# Antibody Fv variants against an Actinomycetes helix-hairpin-helix protein

Target, a helix-hairpin-helix protein from Actinomycetes: MGTTGLAGPAPSRLTQRTGTDRTELPDRLGKPALRALAQAGISDLDAVAGHSRTELSALHGVGPRAIGILAELLAADGRDFRS

Starting Fv (residues marked HC or LC and numbered sequentially along each chain; unmarked residues are the target's): VH: QVQLVQSGAEVKKPGSSVKVSCKASGGTSSIFSISWVRQAPGQGLEWMGGINTILDRANYAQKFQGRVTITADESTSTAYMELSSLRSEDTAVYYCARWFRRKSDDSSGGLVPTIIWGQGTTVTVSS VL: QSALTQPASVSASPGQSITISCTGTSSEVGNLKYVSWYQQHPGKAPKLLIFDVKRASSGVSHRFSGSKSGNTASLTISGLQAEDEADYYCASKLGYLVYVFGTGTKVTVL

A model of the two together, with the target as the first chain:
Amino acid sequence: MGTTGLAGPAPSRLTQRTGTDRTELPDRLGKPALRALAQAGISDLDAVAGHSRTELSALHGVGPRAIGILAELLAADGRDFRS
Amino acid sequence: QVQLVQSGAEVKKPGSSVKVSCKASGGTSSIFSISWVRQAPGQGLEWMGGINTILDRANYAQKFQGRVTITADESTSTAYMELSSLRSEDTAVYYCARWFRRKSDDSSGGLVPTIIWGQGTTVTVSS
Amino acid sequence: QSALTQPASVSASPGQSITISCTGTSSEVGNLKYVSWYQQHPGKAPKLLIFDVKRASSGVSHRFSGSKSGNTASLTISGLQAEDEADYYCASKLGYLVYVFGTGTKVTVL
Repeated sequence: MGTTGLAGPAPSRLTQRTGTDRTELPDRLGKPALRALAQAGISDLDAVAGHSRTELSALHGVGPRAIGILAELLAADGRDFRS
Repeated sequence: QVQLVQSGAEVKKPGSSVKVSCKASGGTSSIFSISWVRQAPGQGLEWMGGINTILDRANYAQKFQGRVTITADESTSTAYMELSSLRSEDTAVYYCARWFRRKSDDSSGGLVPTIIWGQGTTVTVSS
Repeated sequence: QSALTQPASVSASPGQSITISCTGTSSEVGNLKYVSWYQQHPGKAPKLLIFDVKRASSGVSHRFSGSKSGNTASLTISGLQAEDEADYYCASKLGYLVYVFGTGTKVTVL
């Protein structure tokens, strides 16, 4: 028995990029949070995982709602913020 | 208590389809992300695919591409996995699993990721 | 043909320590990113023990520990107990919400 992690196109809803953690941050975070994260050089979920919750919370524009969404996105992937 | 409750066992003929449901209940009311994993009798765990409703994204293992469809309905906190063109080799227990965040036992005060599994749904494919 | 190879079985007496290896053998697995470990007793769903290589899940005994070196992740069970007799699986992340499981290891407590 074996598996591969590469998935081809699903029914036309979304396409997964092969073999990368470059999941782009969703618009659902809101423009202030996206702008603040971009200004700090944080443009994908892998970059988010490189920072602590405290560091990200300190960014002007990144409030509890945005932090909650980021936490859920990381958790869905079995990950967490940096300690 | 957080639970994932799956639909009941199914017996299917080759060439047909099966659709298994997975409903979140207890301490959570929504499906954020669900993975589907199967296990044939006496065999290991095999990842089939998953869905994330925040990213509106579903991913499938290459082995099942074209035969599996995974969807979710956030309003009912239910995810679905449909496997088509069934063969005897598809006889297995099918599990849903969900990562979520739970308070750590170490009193750090933070929430840490964990995973819960549904009870499994036995699908038997025989003629 | 899983990209993650585990020994088929390991056995030891109560009180001893065992280590279960999980080796990535193809480019699809990379460097075993974000490895997790699962315990499965007969007839039951798997249970998460370790995530992110070495972090214990909530409520998991400190007798379980994880580590990684190169393309090999390891689960160590110290102070082996009868209840540890189960099947154990590693899993590695290949991309966002994309996983592969190891071949599985049956642990027998003698």

All structures, and all gains or losses in binding, were computed rather than measured.

## 1. HC L55R + HC R101P + LC R55I + LC Y96K

HC L55 packed against T23, P26 and L73, and HC R101 against A71 and A75. LC R55 formed a salt bridge with D80, while LC Y96 contacted L45, D77 and the L73 backbone.

After these substitutions, the binder was predicted to bind much more loosely. No reliable pose emerged. Putting charges at two hydrophobic contacts may have contributed.

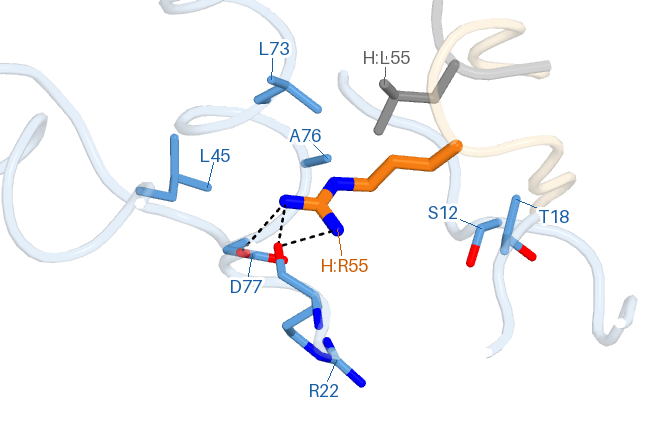
HC L55R near target L45, L73 and D77, with the old side chain gray, the new one orange and target residues blue. Each close-up shows one of several predicted models, with close polar atoms joined by dashes; the text goes by what most predictions agree on, which may be fewer bonds.

## 2. HC R57I + HC F100W + HC L111T + LC L97Y

HC R57 grazed L14, Q16 and T23, HC F100 grazed A75, and HC L111 grazed D80. The LC L97 backbone hydrogen-bonded to D77.

In simulations, this variant was predicted to bind less favorably than the working design, still the starting Fv. Its placement was uncertain, and the old contacts offered no clear explanation.

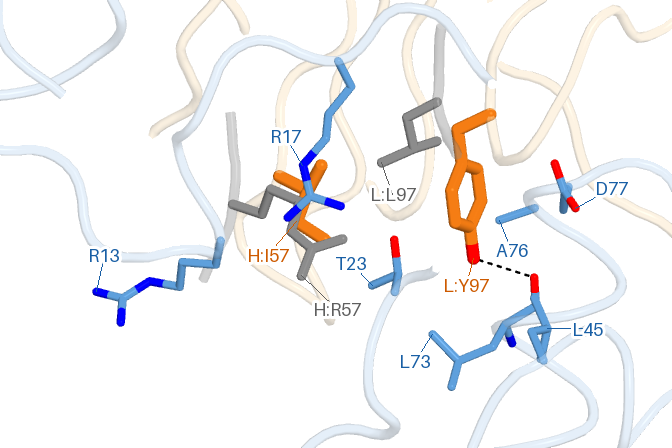
LC L97Y and HC R57I near target T23, L73 and D77.

## 3. HC S33W + LC K93Y + LC L94Y

HC S33 rested against A76, LC K93 formed salt bridges with D21 and D77, and LC L94 brushed G19.

Predicted affinity came out far behind the working design, with no dependable pose. Losing the lysine's charge or crowding A76 with tryptophan could have been responsible.

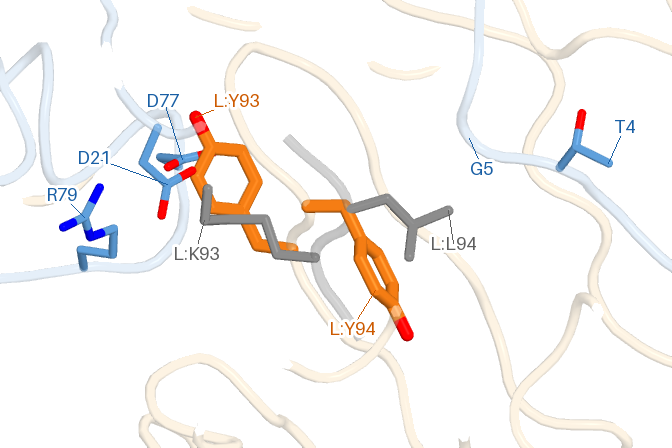
LC K93Y and LC L94Y, overlaid on the earlier pose, near target D21, D77 and R79.

## 4. HC S33I + HC D56G + HC W99L + LC V98T

HC S33 and HC W99 both met A76, the tryptophan also reaching G78. LC V98 touched Q16, and HC D56 had no lasting contact.

With these changes, the binder was expected to bind far more weakly. The complex was unresolved, although branched isoleucine may have fitted poorly against A76.

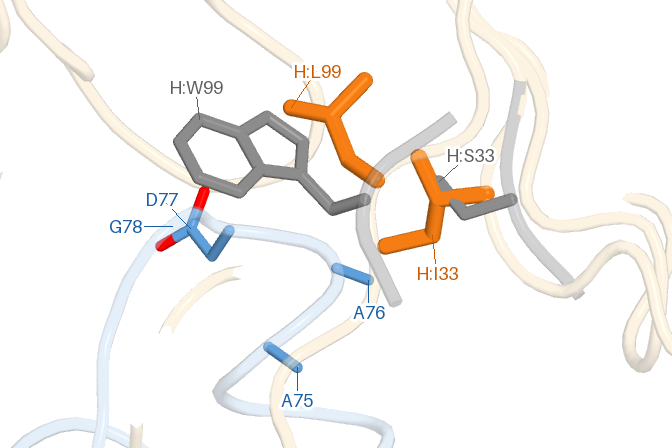
HC W99L and HC S33I, overlaid on the earlier pose, near target A76, D77 and G78.

## 5. HC L55F + LC R55S + LC V100Y

HC L55, in CDR-H2, sat on the T23, P26 and L73 patch. LC R55 paired with D80, and LC V100 made no steady contact.

The variant was computed to bind much less favorably than the working design and lacked a trustworthy pose. Phenylalanine may have been the wrong shape for the patch, and serine could not keep the salt bridge.

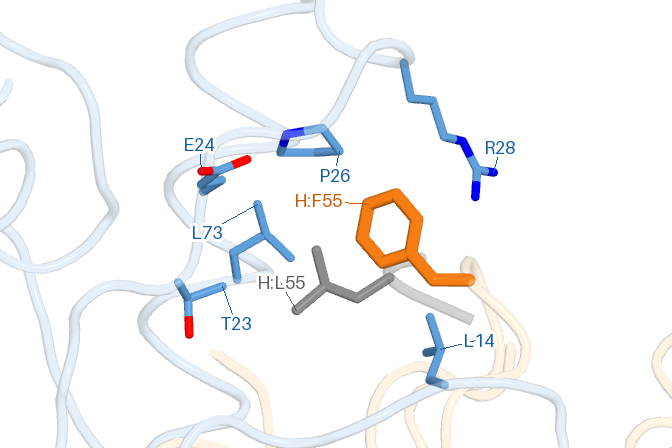
HC L55F, overlaid on the earlier pose, near target T23, P26 and L73.

## 6. HC D56Y + HC P113D + LC Y34D

HC P113 lay against D80, and LC Y34 packed and hydrogen-bonded with R79. HC D56 had no regular partner.

Computed affinity fell well behind the working design. No pose was convincing, but the new aspartates may have been repelled by D77 and D80.

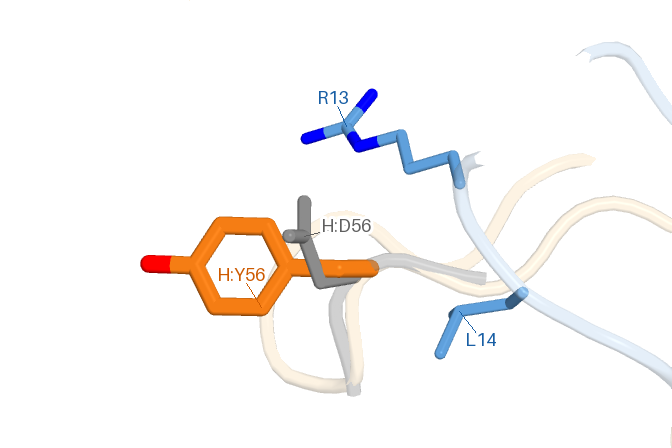
HC D56Y, overlaid on the earlier pose, near target R13 and L14.

## 7. HC L55T + HC W99H + LC E28L

HC L55 covered T23, P26 and L73, and HC W99 covered A76 and G78. LC E28 made no persistent contact.

After these substitutions, predicted binding was looser and the pose uncertain. Both contacting residues had become smaller and more polar, which probably weakened packing.

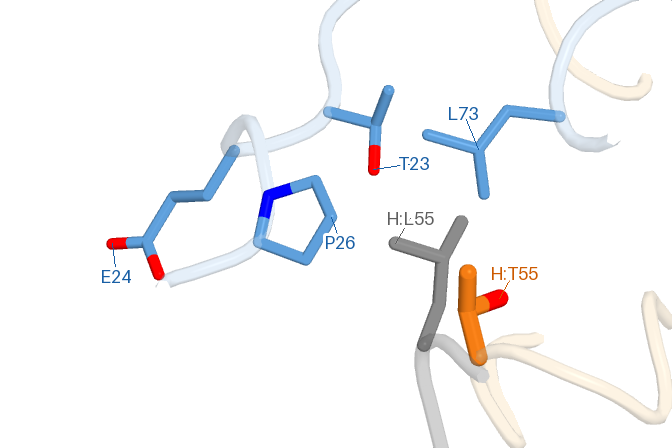
HC L55T near target T23, P26 and L73.

## 8. HC R57L + LC L94F + LC Y96D + LC V100F

LC Y96, in CDR-L3, packed against L45 and D77 and hydrogen-bonded to the L73 backbone. HC R57 and LC L94 touched the target only lightly, and LC V100 had no steady partner.

In simulations, the variant was predicted to bind far less favorably than the working design, without a reliable pose. Aspartate probably gave up the ring's packing while bringing negative charge toward D77.

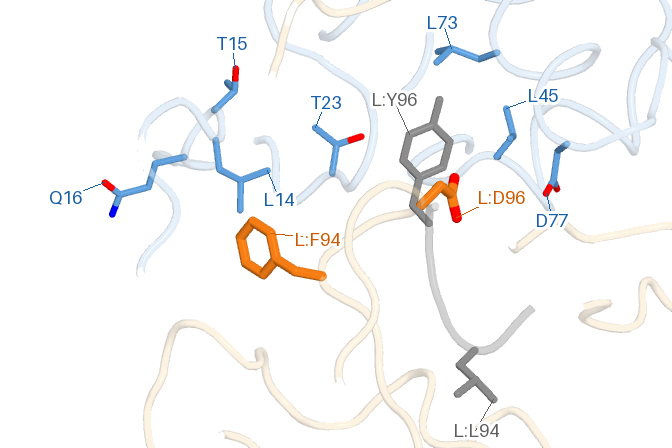
LC Y96D and LC L94F near target L45, L73 and D77.

## 9. HC F32Y + HC R57K + LC Y34R

HC F32 packed against E72, and HC R57 skimmed L14, Q16 and T23. LC Y34, in CDR-L1, leaned on R79 and hydrogen-bonded to it.

Predicted affinity came out ahead, and all three substitutions entered the working design. In a shifted pose, LC R34 formed a salt bridge with D77 and still packed against R79 despite their like charges. HC Y32 stayed on E72, HC K57 had no steady contact, and HC R101 left A71 and the similarly charged R53. Better charge pairing plausibly helped, though no substitution was tested alone.

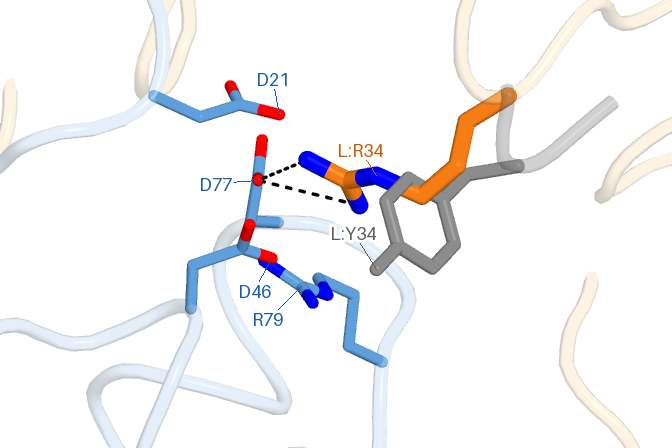
LC Y34R near target D21, D46, D77 and R79.

## 10. HC L55I + HC W99M + LC Y99P

HC L55 still covered T23, P26 and L73, while HC W99 now spanned A76, D77 and G78. LC Y99 hydrogen-bonded to D77.

After these changes, the binder was predicted to bind much more loosely, with no credible pose. Proline may have distorted CDR-L3, or isoleucine's different branching may have spoiled the fit.

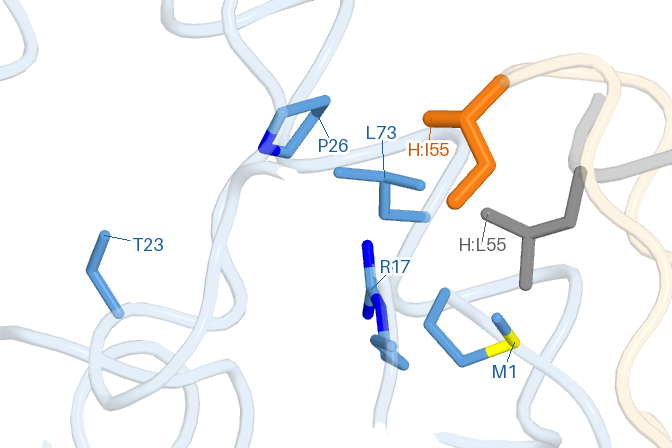
HC L55I near target T23, P26 and L73.

## 11. HC Y32K + HC I54V + LC Y99F

HC Y32 rested on E72 and HC I54 on L73, and LC Y99 hydrogen-bonded to D77.

The modelled variant was expected to bind less favorably than the working design. The pose shifted, and HC K32 and HC V54 kept their partners, though the lysine formed no salt bridge. LC F99, lacking a hydroxyl, lost D77, and LC K93 stopped packing there. These uncompensated losses may explain the decline.

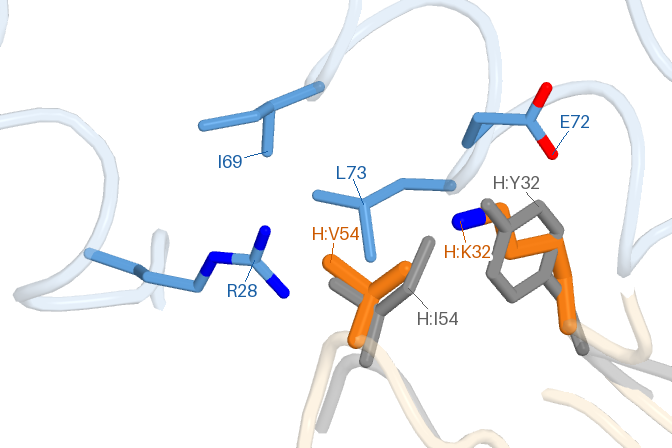
HC I54V and HC Y32K near target R28, E72 and L73.

## 12. LC S27L + LC K33Y + LC Y96V + LC V98P

Of these residues, only LC Y96 had steady contacts, packing against T23, L45, L73 and D77 and hydrogen-bonding to the L73 backbone.

Computed affinity came out behind the working design. The binder adopted a different pose in which none of the new residues held the target. Valine was probably too short to replace tyrosine.

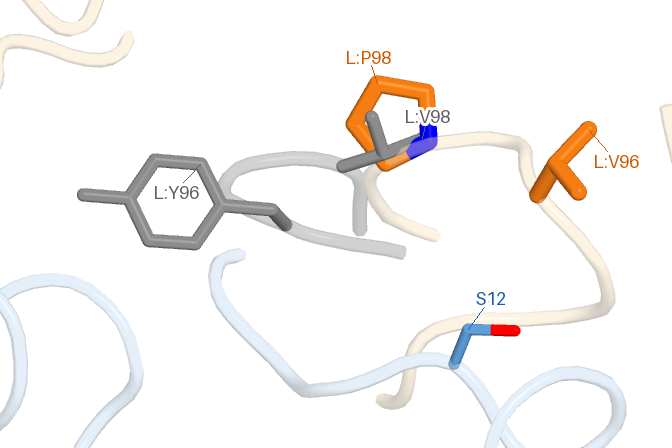
LC Y96V and LC V98P near target S12, with the old binder overlaid on the new pose.

## 13. HC S33M + HC R101S + HC P113Q

HC S33 met A76, HC R101 by now formed a salt bridge with D80, and HC P113 grazed G78.

With these substitutions, expected binding was far looser and the pose unresolved. Methionine may have crowded A76, while serine offered neither charge nor much packing surface.

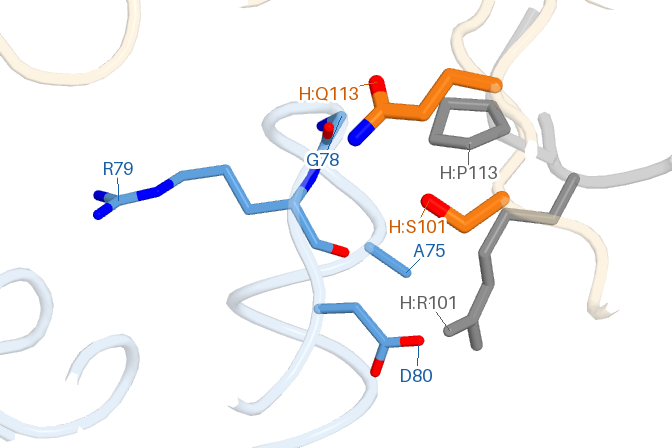
HC P113Q and HC R101S, overlaid on the earlier pose, near target G78 and D80.

## 14. HC L55P + LC R34E + LC Y96Q + LC V98I

HC L55 and LC Y96 both packed against T23 and L73, and LC R34 paired with D77. LC V98 had no lasting contact.

In simulations, the variant was predicted to bind much less favorably than the working design. It took a different pose, where LC Q96 hydrogen-bonded to the A76 backbone and the other new residues found no steady partner. Lost packing and charge reversal beside D77 probably both hurt.

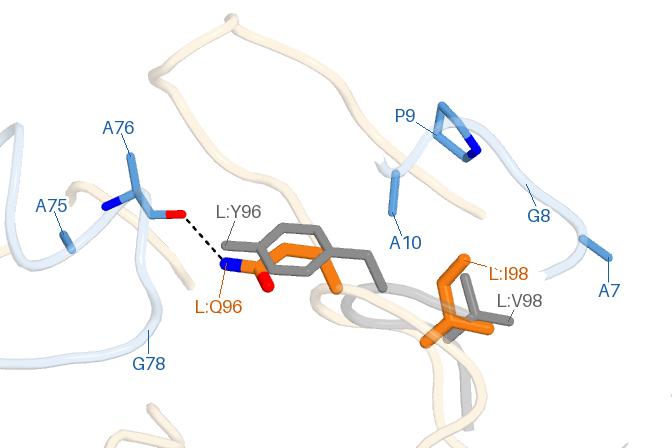
LC Y96Q and LC V98I near target P9 and A76, with the old binder overlaid on the new pose.

## 15. HC S33P + LC Y96R + LC L97F

HC S33 touched A76, LC Y96 spanned T23, L45, L73 and D77, and the LC L97 backbone hydrogen-bonded to D77.

Predicted affinity trailed the working design. In a shifted pose, LC R96 made salt bridges with D46 and D77 and hydrogen bonds to T23 and the D21 backbone, but lay near the positive R79. HC P33 and LC F97 packed against A76. The new polar contacts apparently could not offset leaving L45 and L73 and losing several other D77 contacts.

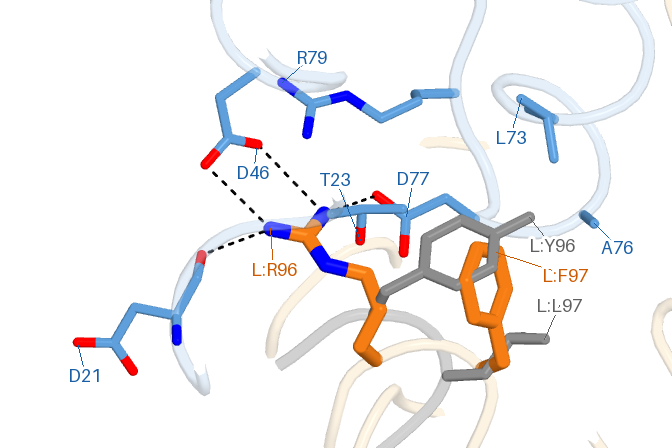
LC Y96R and LC L97F near target D46, L73 and D77.

## 16. HC K57R + LC R34Y + LC L94I + LC G95K

LC R34 paired with D77 and packed against R79, and LC G95 brushed D21. HC K57 and LC L94 had no steady contacts.

After these substitutions, two of them reversions, the binder was predicted to bind much more loosely. No firm pose emerged. Losing the D77 salt bridge was one possible cause, and replacing a flexible loop glycine another.

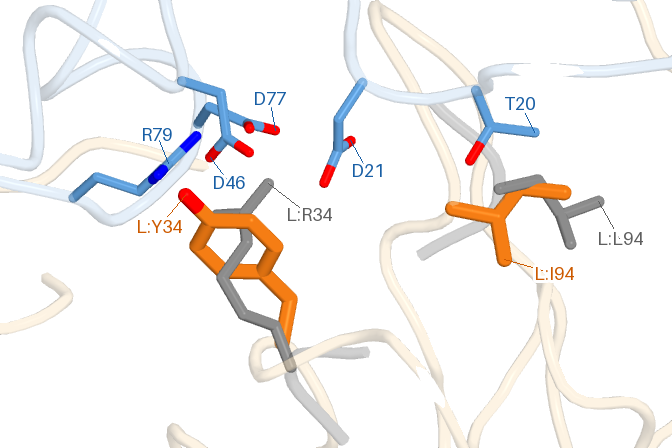
LC R34Y and LC L94I, overlaid on the earlier pose, near target D21, D77 and R79.

## 17. HC I54L + HC W99L + HC R101L + HC V112R

HC I54 packed against L73. In CDR-H3, HC W99 covered A76, D77 and G78, HC R101 paired with D80, and HC V112 made no steady contact.

The variant was computed to bind more favorably than the working design, and all four substitutions were carried forward. HC L54 reached R28, E72 and L73, HC L99 packed against D77 and G78, and HC L101 against A75, G78 and D80. HC R112 found no partner.

The pose shifted, adding salt bridges from HC E74 to R28 and from HC R98 to E72. HC S33 left A76, and LC L97 and LC Y99 lost their hydrogen bonds to D77. The leucines may have seated the binder better along the helix. HC W99L had also appeared in variant 4, predicted to be much weaker, so its effect may depend on context.

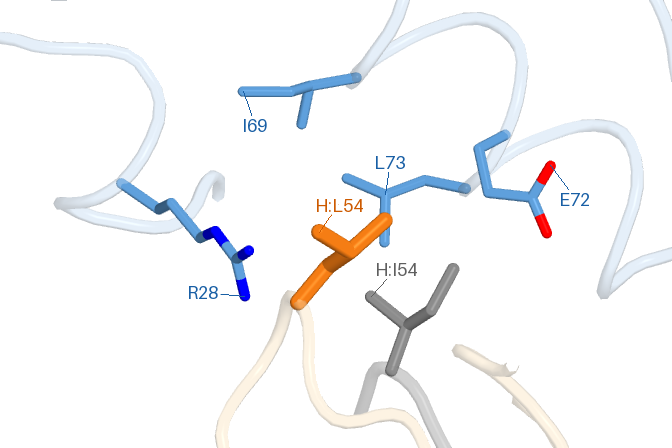
HC I54L near target R28, I69, E72 and L73.

## 18. HC L99Y + LC F51P + LC Y96L + LC V98L

HC L99 packed against D77 and G78, and framework residue LC F51 against G78. LC Y96 held T23, L45, L73 and D77, while LC V98 grazed G8.

Computed affinity came out far behind the working design. The pose shifted, leaving HC Y99 only brushing A75, LC L96 only brushing T23 and D77, and LC P51 and LC L98 without steady contacts. HC L101 and LC R55 also lost G78. Leucine probably lacked the reach and hydroxyl of LC Y96, and packing around G78 had loosened.

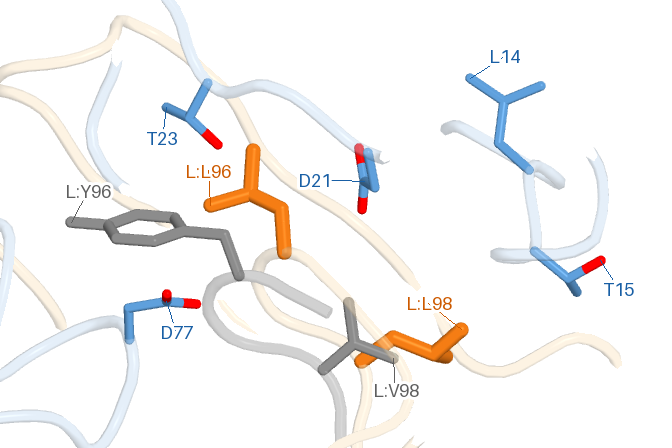
LC Y96L and LC V98L near target T23 and D77, with the old binder overlaid on the new pose.

## Final design and target preferences

The best design was variant 17: VH: QVQLVQSGAEVKKPGSSVKVSCKASGGTSSIYSISWVRQAPGQGLEWMGGINTLLDKANYAQKFQGRVTITADESTSTAYMELSSLRSEDTAVYYCARLFLRKSDDSSGGLRPTIIWGQGTTVTVSS VL: QSALTQPASVSASPGQSITISCTGTSSEVGNLKRVSWYQQHPGKAPKLLIFDVKRASSGVSHRFSGSKSGNTASLTISGLQAEDEADYYCASKLGYLVYVFGTGTKVTVL

It carried HC F32Y + HC I54L + HC R57K + HC W99L + HC R101L + HC V112R + LC Y34R. It was predicted to bind far better than the starting Fv, with moderate confidence in the interface.

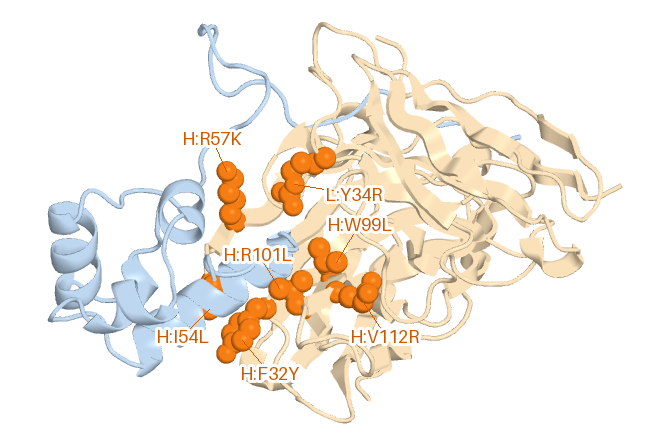
The final complex, with the target pale blue, the binder pale orange and side chains differing from the start as orange spheres.

The predictions favored hydrophobic packing around helical L73, supplied by HC L54, HC L55 and LC Y96, the last also hydrogen-bonding to its backbone. They favored positive side chains at LC 34 and LC 93 to pair with D77. Leucines at HC 99 and HC 101, with LC F51, covered the G78 region. Around E72 and R28, the model placed an aromatic ring at HC 32 and the complementary charges of HC R98 and HC E74.

Because substitutions always came in groups, these preferences remain inferences. The predictions argued against replacing HC L55 or LC Y96, even with other hydrophobic residues, and against enlarging HC S33 or putting acidic side chains near D77.